A loop tryptophan, with a proline beside it and several tyrosines nearby, marked the binding site on the target, a cyclophilin-like fold protein from an unclassified Halobacteriovorax. All structures and outcomes described here were computed, and none was measured.

Target sequence: MKIRIKVDDLEFEGILENTKVVNQLPLEVDVEDYASNEKIFYLTKKLSMEDEPAGYKPRVGDICYYSPWGNVAIFYKDFSYSTGLIKLGEITENVDKIKNIKNSKLKIEIIE

Starting 77-residue minibinder: RKLEAYPENLPDFDPEEVEEVREAFREFVKENPSEFSDGEAGRKAVRRFMKEYLDVKDEELKLAVDRQLGEIWEELQ

Modelled complex:
Amino acid sequence: MKIRIKVDDLEFEGILENTKVVNQLPLEVDVEDYASNEKIFYLTKKLSMEDEPAGYKPRVGDICYYSPWGNVAIFYKDFSYSTGLIKLGEITENVDKIKNIKNSKLKIEIIE
Amino acid sequence: RKLEAYPENLPDFDPEEVEEVREAFREFVKENPSEFSDGEAGRKAVRRFMKEYLDVKDEELKLAVDRQLGEIWEELQ
């Protein structure tokens, strides 16, 4: 399922392979940097972890959900295996510009 | 658990210090239940805990600690 993400003058395309978040889209939310590793925003409704793996090792470009705090994370650096992290999909265009996302409003929507 | 299998989660701490941090966080949650009312609030409380208890300056270590505290939070649910 294809998505578009917009933050200020930056635009990204991606794919959602895990569709548990889809019924909350489109969203307009505050995005912020976390630990110089990922860009995060929070969902108001937590995703169910039923039938999901216990954890995941994220890679650059991955779109993940972190269950303890209910946030989506878009990675611009790899990180170690994390319990409670699941992969939702990945950024497919402009991956190298994820690190340039500023703390601002992020819009995410399904396309086609 | 994962902490026992992945000592690199807190590379600057020995095992006894890791356990002290974990116990301190459990007490912090018990003393501040309203601060964990939703995920965003909980993450902000965790950031305050890390600043007050750990004085973590390394961004990569900050994320590793956040992951461990998230696991404790899930255990307390």

The binder engaged the site mainly through helices 3 and 4. Each variant was made from the best design so far, called the baseline, and compared with it.

Against the baseline, the R67M variant's predicted hold on the target was far looser. In helix 4, R67 had formed a salt bridge with target E38 and a hydrogen bond with target S82. Methionine kept the packing and reached target F79 but lost both polar links, suggesting that nonpolar contact could not replace them.

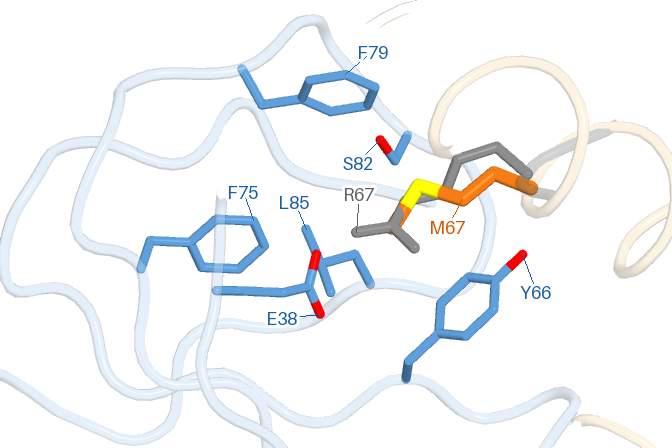
R67M near target E38, Y66, F79 and S82, with the old side chain gray, the new one orange and target residues blue. The close-ups each come from a single predicted structure, whose polar contacts are dashed; the text counts only contacts that most of the models share.

For R43W with D66W, the prediction was much poorer binding. R43, in helix 3, had lain against target Y34, Y42 and W69, while D66, in helix 4, had hydrogen-bonded to target Y34 and W69. The variant could not be placed reliably; crowding was a plausible cause, but neither tryptophan could be singled out.

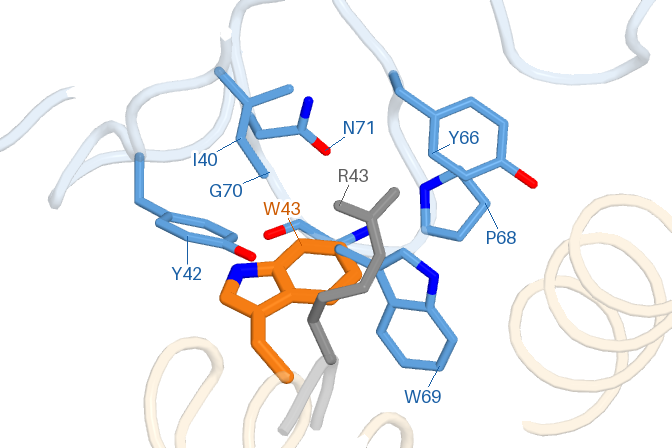
R43W near target Y42, W69 and N71, with the variant laid onto the earlier design's pose.

R43H favored binding in the model and became the baseline. Histidine kept the packing against target Y34, Y42 and W69 and hydrogen-bonded to Y42, whereas arginine had bonded to target N71. A compact polar ring probably suited these aromatic surroundings better than a long charged chain.

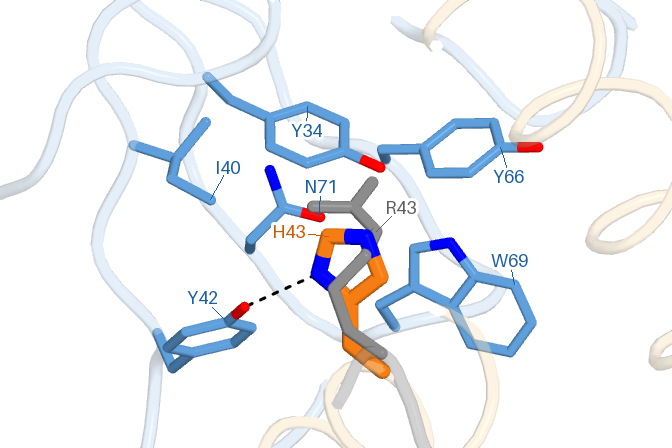
R43H among target Y34, Y42, W69 and N71.

With G39P and E74M, the predicted hold was firmer, and both were carried forward. In helix 3, proline packed against target K46 and W69, where glycine had made little contact. In helix 4, methionine gave up a hydrogen bond to target S67 but extended the packing from target P68 to T83 and G84. Either added nonpolar surface could have contributed.

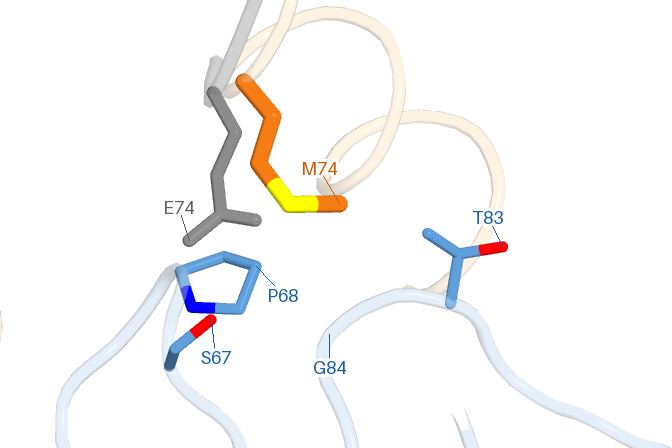
E74M beside target S67, P68, T83 and G84.

E71L left predicted binding essentially unaffected and was not kept. Leucine rested against target T83 as glutamate had, suggesting that this helix 4 contact did not depend on charge.

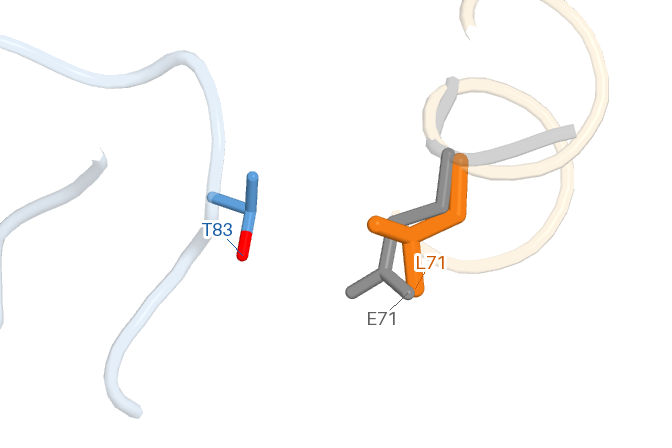
E71L beside target T83.

A64P with W73Y, both in helix 4, favored predicted binding and gave the next baseline. Proline packed against target F79, which alanine had only grazed, and tyrosine maintained the contact with target P68 and W69. Binder E59 also gained a hydrogen bond to the backbone of target S36, while approaching the like-charged target D33. The two mutations' contributions were not separated.

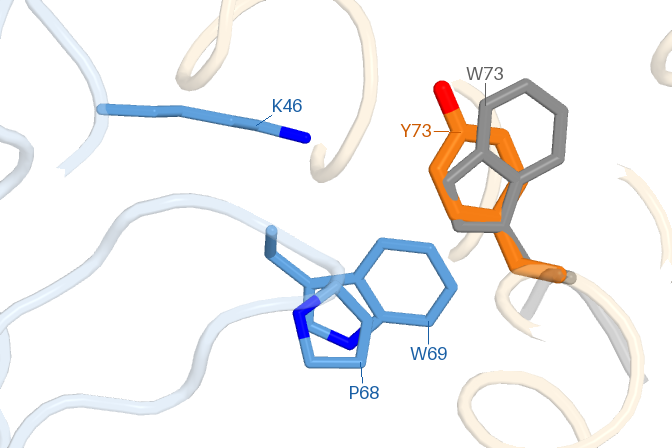
W73Y near target K46, P68 and W69.

The E59D variant's modelled hold was neither firmer nor looser, so the baseline stood. The shorter helix 4 side chain avoided target D33 and still met target A35 and S36, but lost the hydrogen bond to the S36 backbone. Reduced repulsion may have offset that loss.

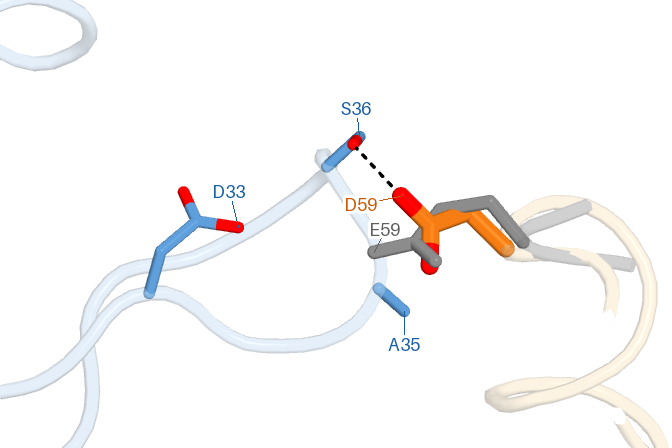
E59D near target D33, A35 and S36.

For H43R with Y73W, predicted binding was far poorer. These reversions restored hydrogen bonds to target N71 and the target P68 backbone, but target Y42 lost its bonds to binder residues 43 and 47. Together with the R43H result, this suggested that bonding to Y42 mattered, although the share due to Y73W remained unknown.

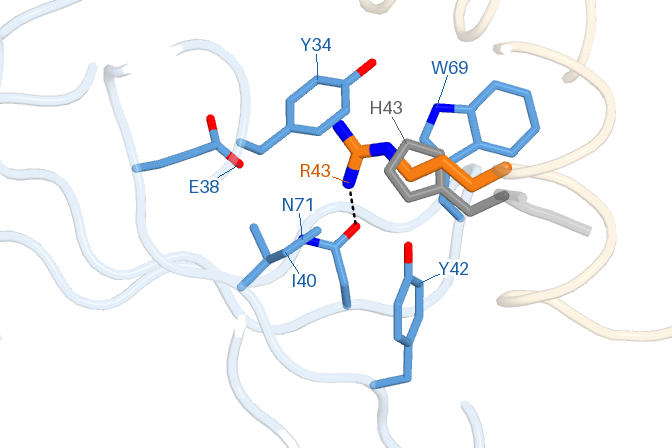
H43R among target Y34, Y42, W69 and N71.

H43K with G70F strongly disfavored binding in the model, leaving no dependable pose. Lysine removed the ring that had bonded to target Y42. Phenylalanine added bulk in helix 4 where glycine had just skirted target Y66, P68 and W69, possibly obstructing a close approach. Either change could have been responsible.

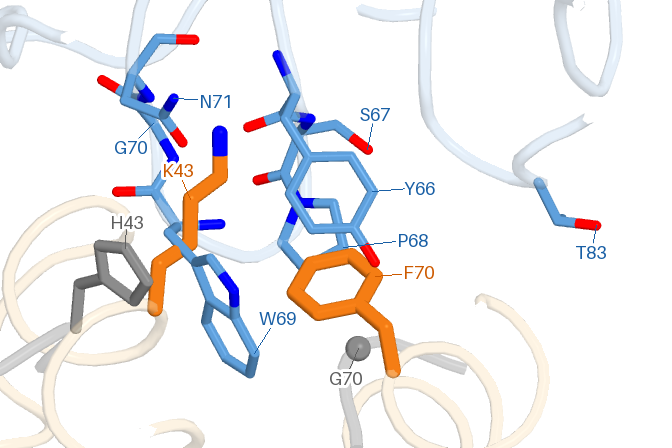
H43K and G70F near target Y66, P68 and W69, with the variant laid onto the earlier design's pose.

Relative to the baseline, L63Y had a looser predicted hold. In helix 4, leucine had fitted against target Y34, N37, E38 and F79. Tyrosine gained a hydrogen bond to E38 but traded N37 for target A35, and binder E59 lost packing and a hydrogen bond at target S36. The larger ring may have displaced this end of the helix.

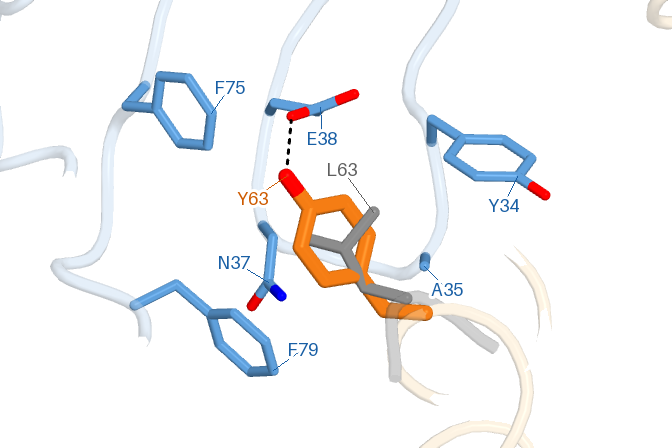
L63Y among target Y34, A35, N37, E38 and F79.

A5E with E40K left computed binding about the same and was not adopted. Position 5, in a loop, had no lasting target contact in either form. In helix 3, lysine retained the packing on target Y42 and added a salt bridge to target D30, without evident benefit.

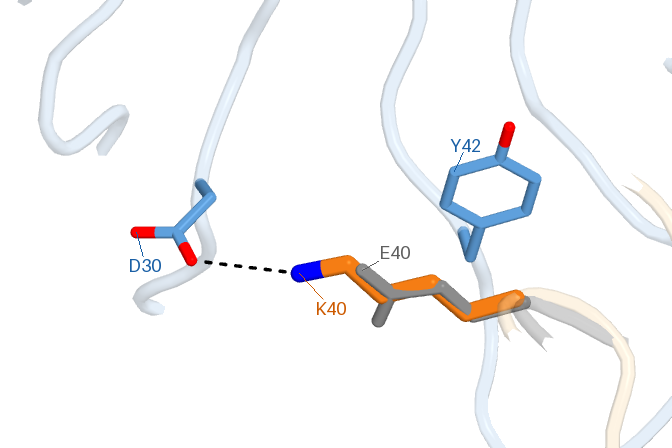
E40K beside target D30 and Y42.

Y6E with E40K had a neutral influence on predicted binding and was also set aside. Loop position 6 made no steady contact before or after, and the bridge to target D30 formed again. Exposure to water may have limited that charge pair's value.

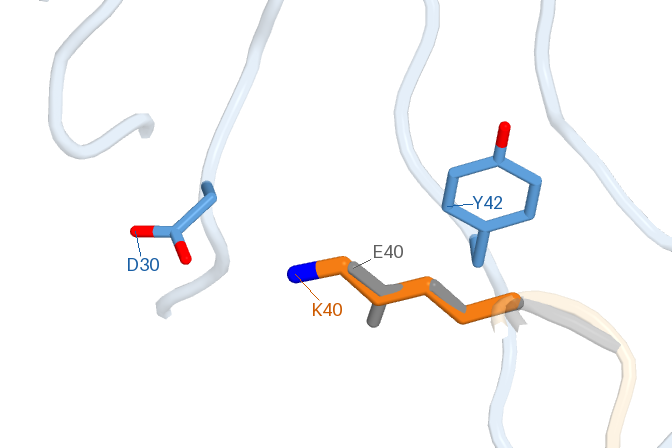
E40K with target D30 and Y42.

With E8K and Y73R, the modelled hold was looser. Loop position 8 stayed clear of the target. Arginine at 73 still touched target W69 but lost the tyrosine's packing on target P68, while binder P39 and L69 lost contact with target G70 and W69, respectively. Removal of the ring was the likelier cause, though it was not tested alone.

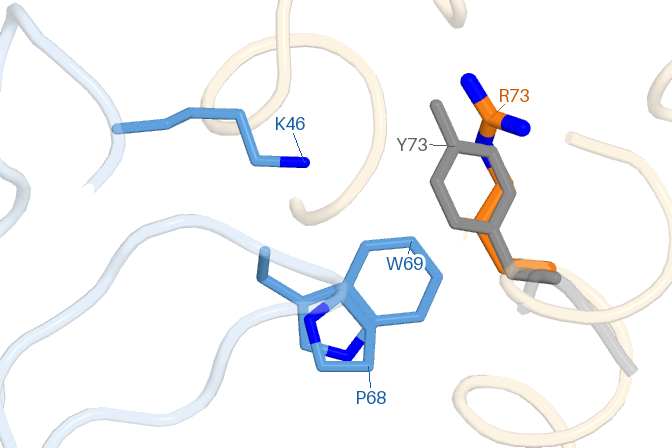
Y73R near target K46, P68 and W69.

For K2M with E71N, predicted binding was essentially unchanged, and neither was retained. Loop position 2 had no stable target contact, and asparagine only brushed target Y66 and T83. As with E71L, the packing of position 71 against T83 appeared to matter little.

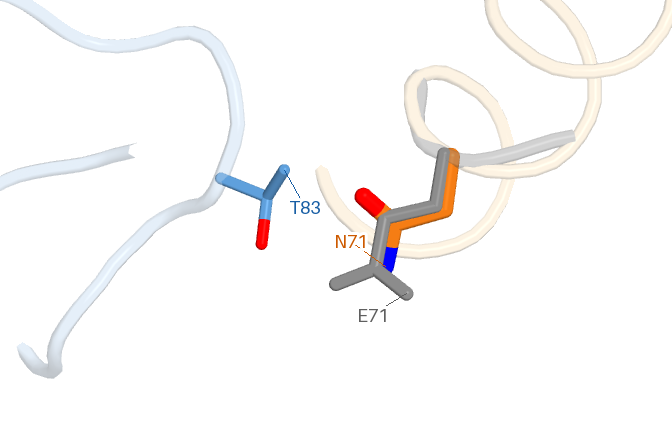
E71N beside target T83.

A5E with Y6E was neutral for predicted binding, and the baseline remained. Neither loop position engaged the target consistently before or after, which probably explained why the added negative charge was tolerated.

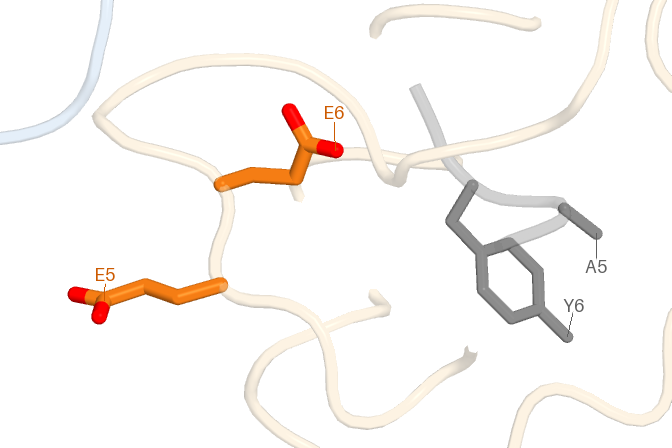
A5E and Y6E, with the old binder laid onto the new pose and no target residue close enough to be drawn.

Against the baseline, F36W with E40R had a looser predicted hold. In helix 2, tryptophan made only glancing contact with target W69, as phenylalanine had. Arginine kept the packing on target Y42 and bridged to target D30, as lysine had in the neutral variants. The contacts did not explain the decline.

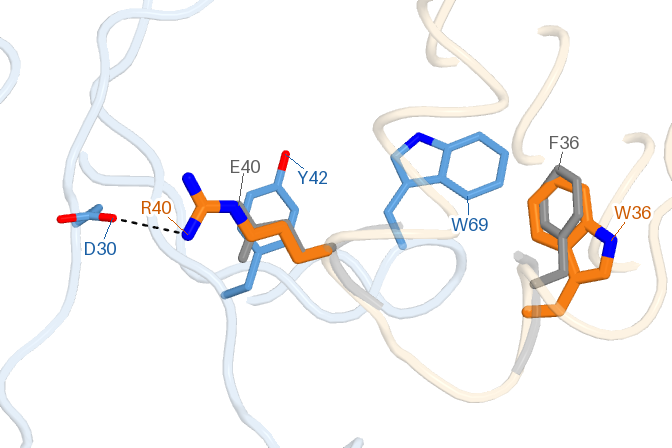
E40R and F36W near target D30, Y42 and W69.

The best design overall carried G39P, R43H, A64P, W73Y and E74M. It was predicted to bind far better than the starting design, with a confidently modelled interface.

Final sequence: RKLEAYPENLPDFDPEEVEEVREAFREFVKENPSEFSDPEAGHKAVRRFMKEYLDVKDEELKLPVDRQLGEIYMELQ

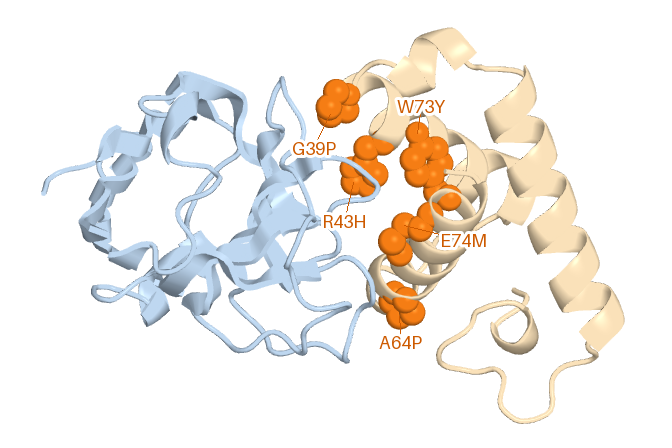
The final complex, with the target pale blue, the binder pale orange and side chains that differ from the start as orange spheres.

The predictions favored a binder that combined close packing around target Y34, Y42, P68 and W69 with specific polar links. The clearest preferences were histidine at binder position 43, bonded to target Y42; arginine at 67, paired with target E38; and leucine rather than tyrosine at 63. Binder R47, bridging to target E32, and D66, bonded to target Y34 and W69, supported the interface but were not tested alone. Prolines at 39 and 64, tyrosine at 73 and methionine at 74 supplied packing and were favored only as parts of paired mutations.

The predictions argued against removing the charge at 67 or enlarging 63 and, less directly, against bulky rings at 66 or 70 and arginine at 73. Changes at 59, 71 and the binder's N-terminal loop offered no computed gain, nor did a salt bridge to target D30.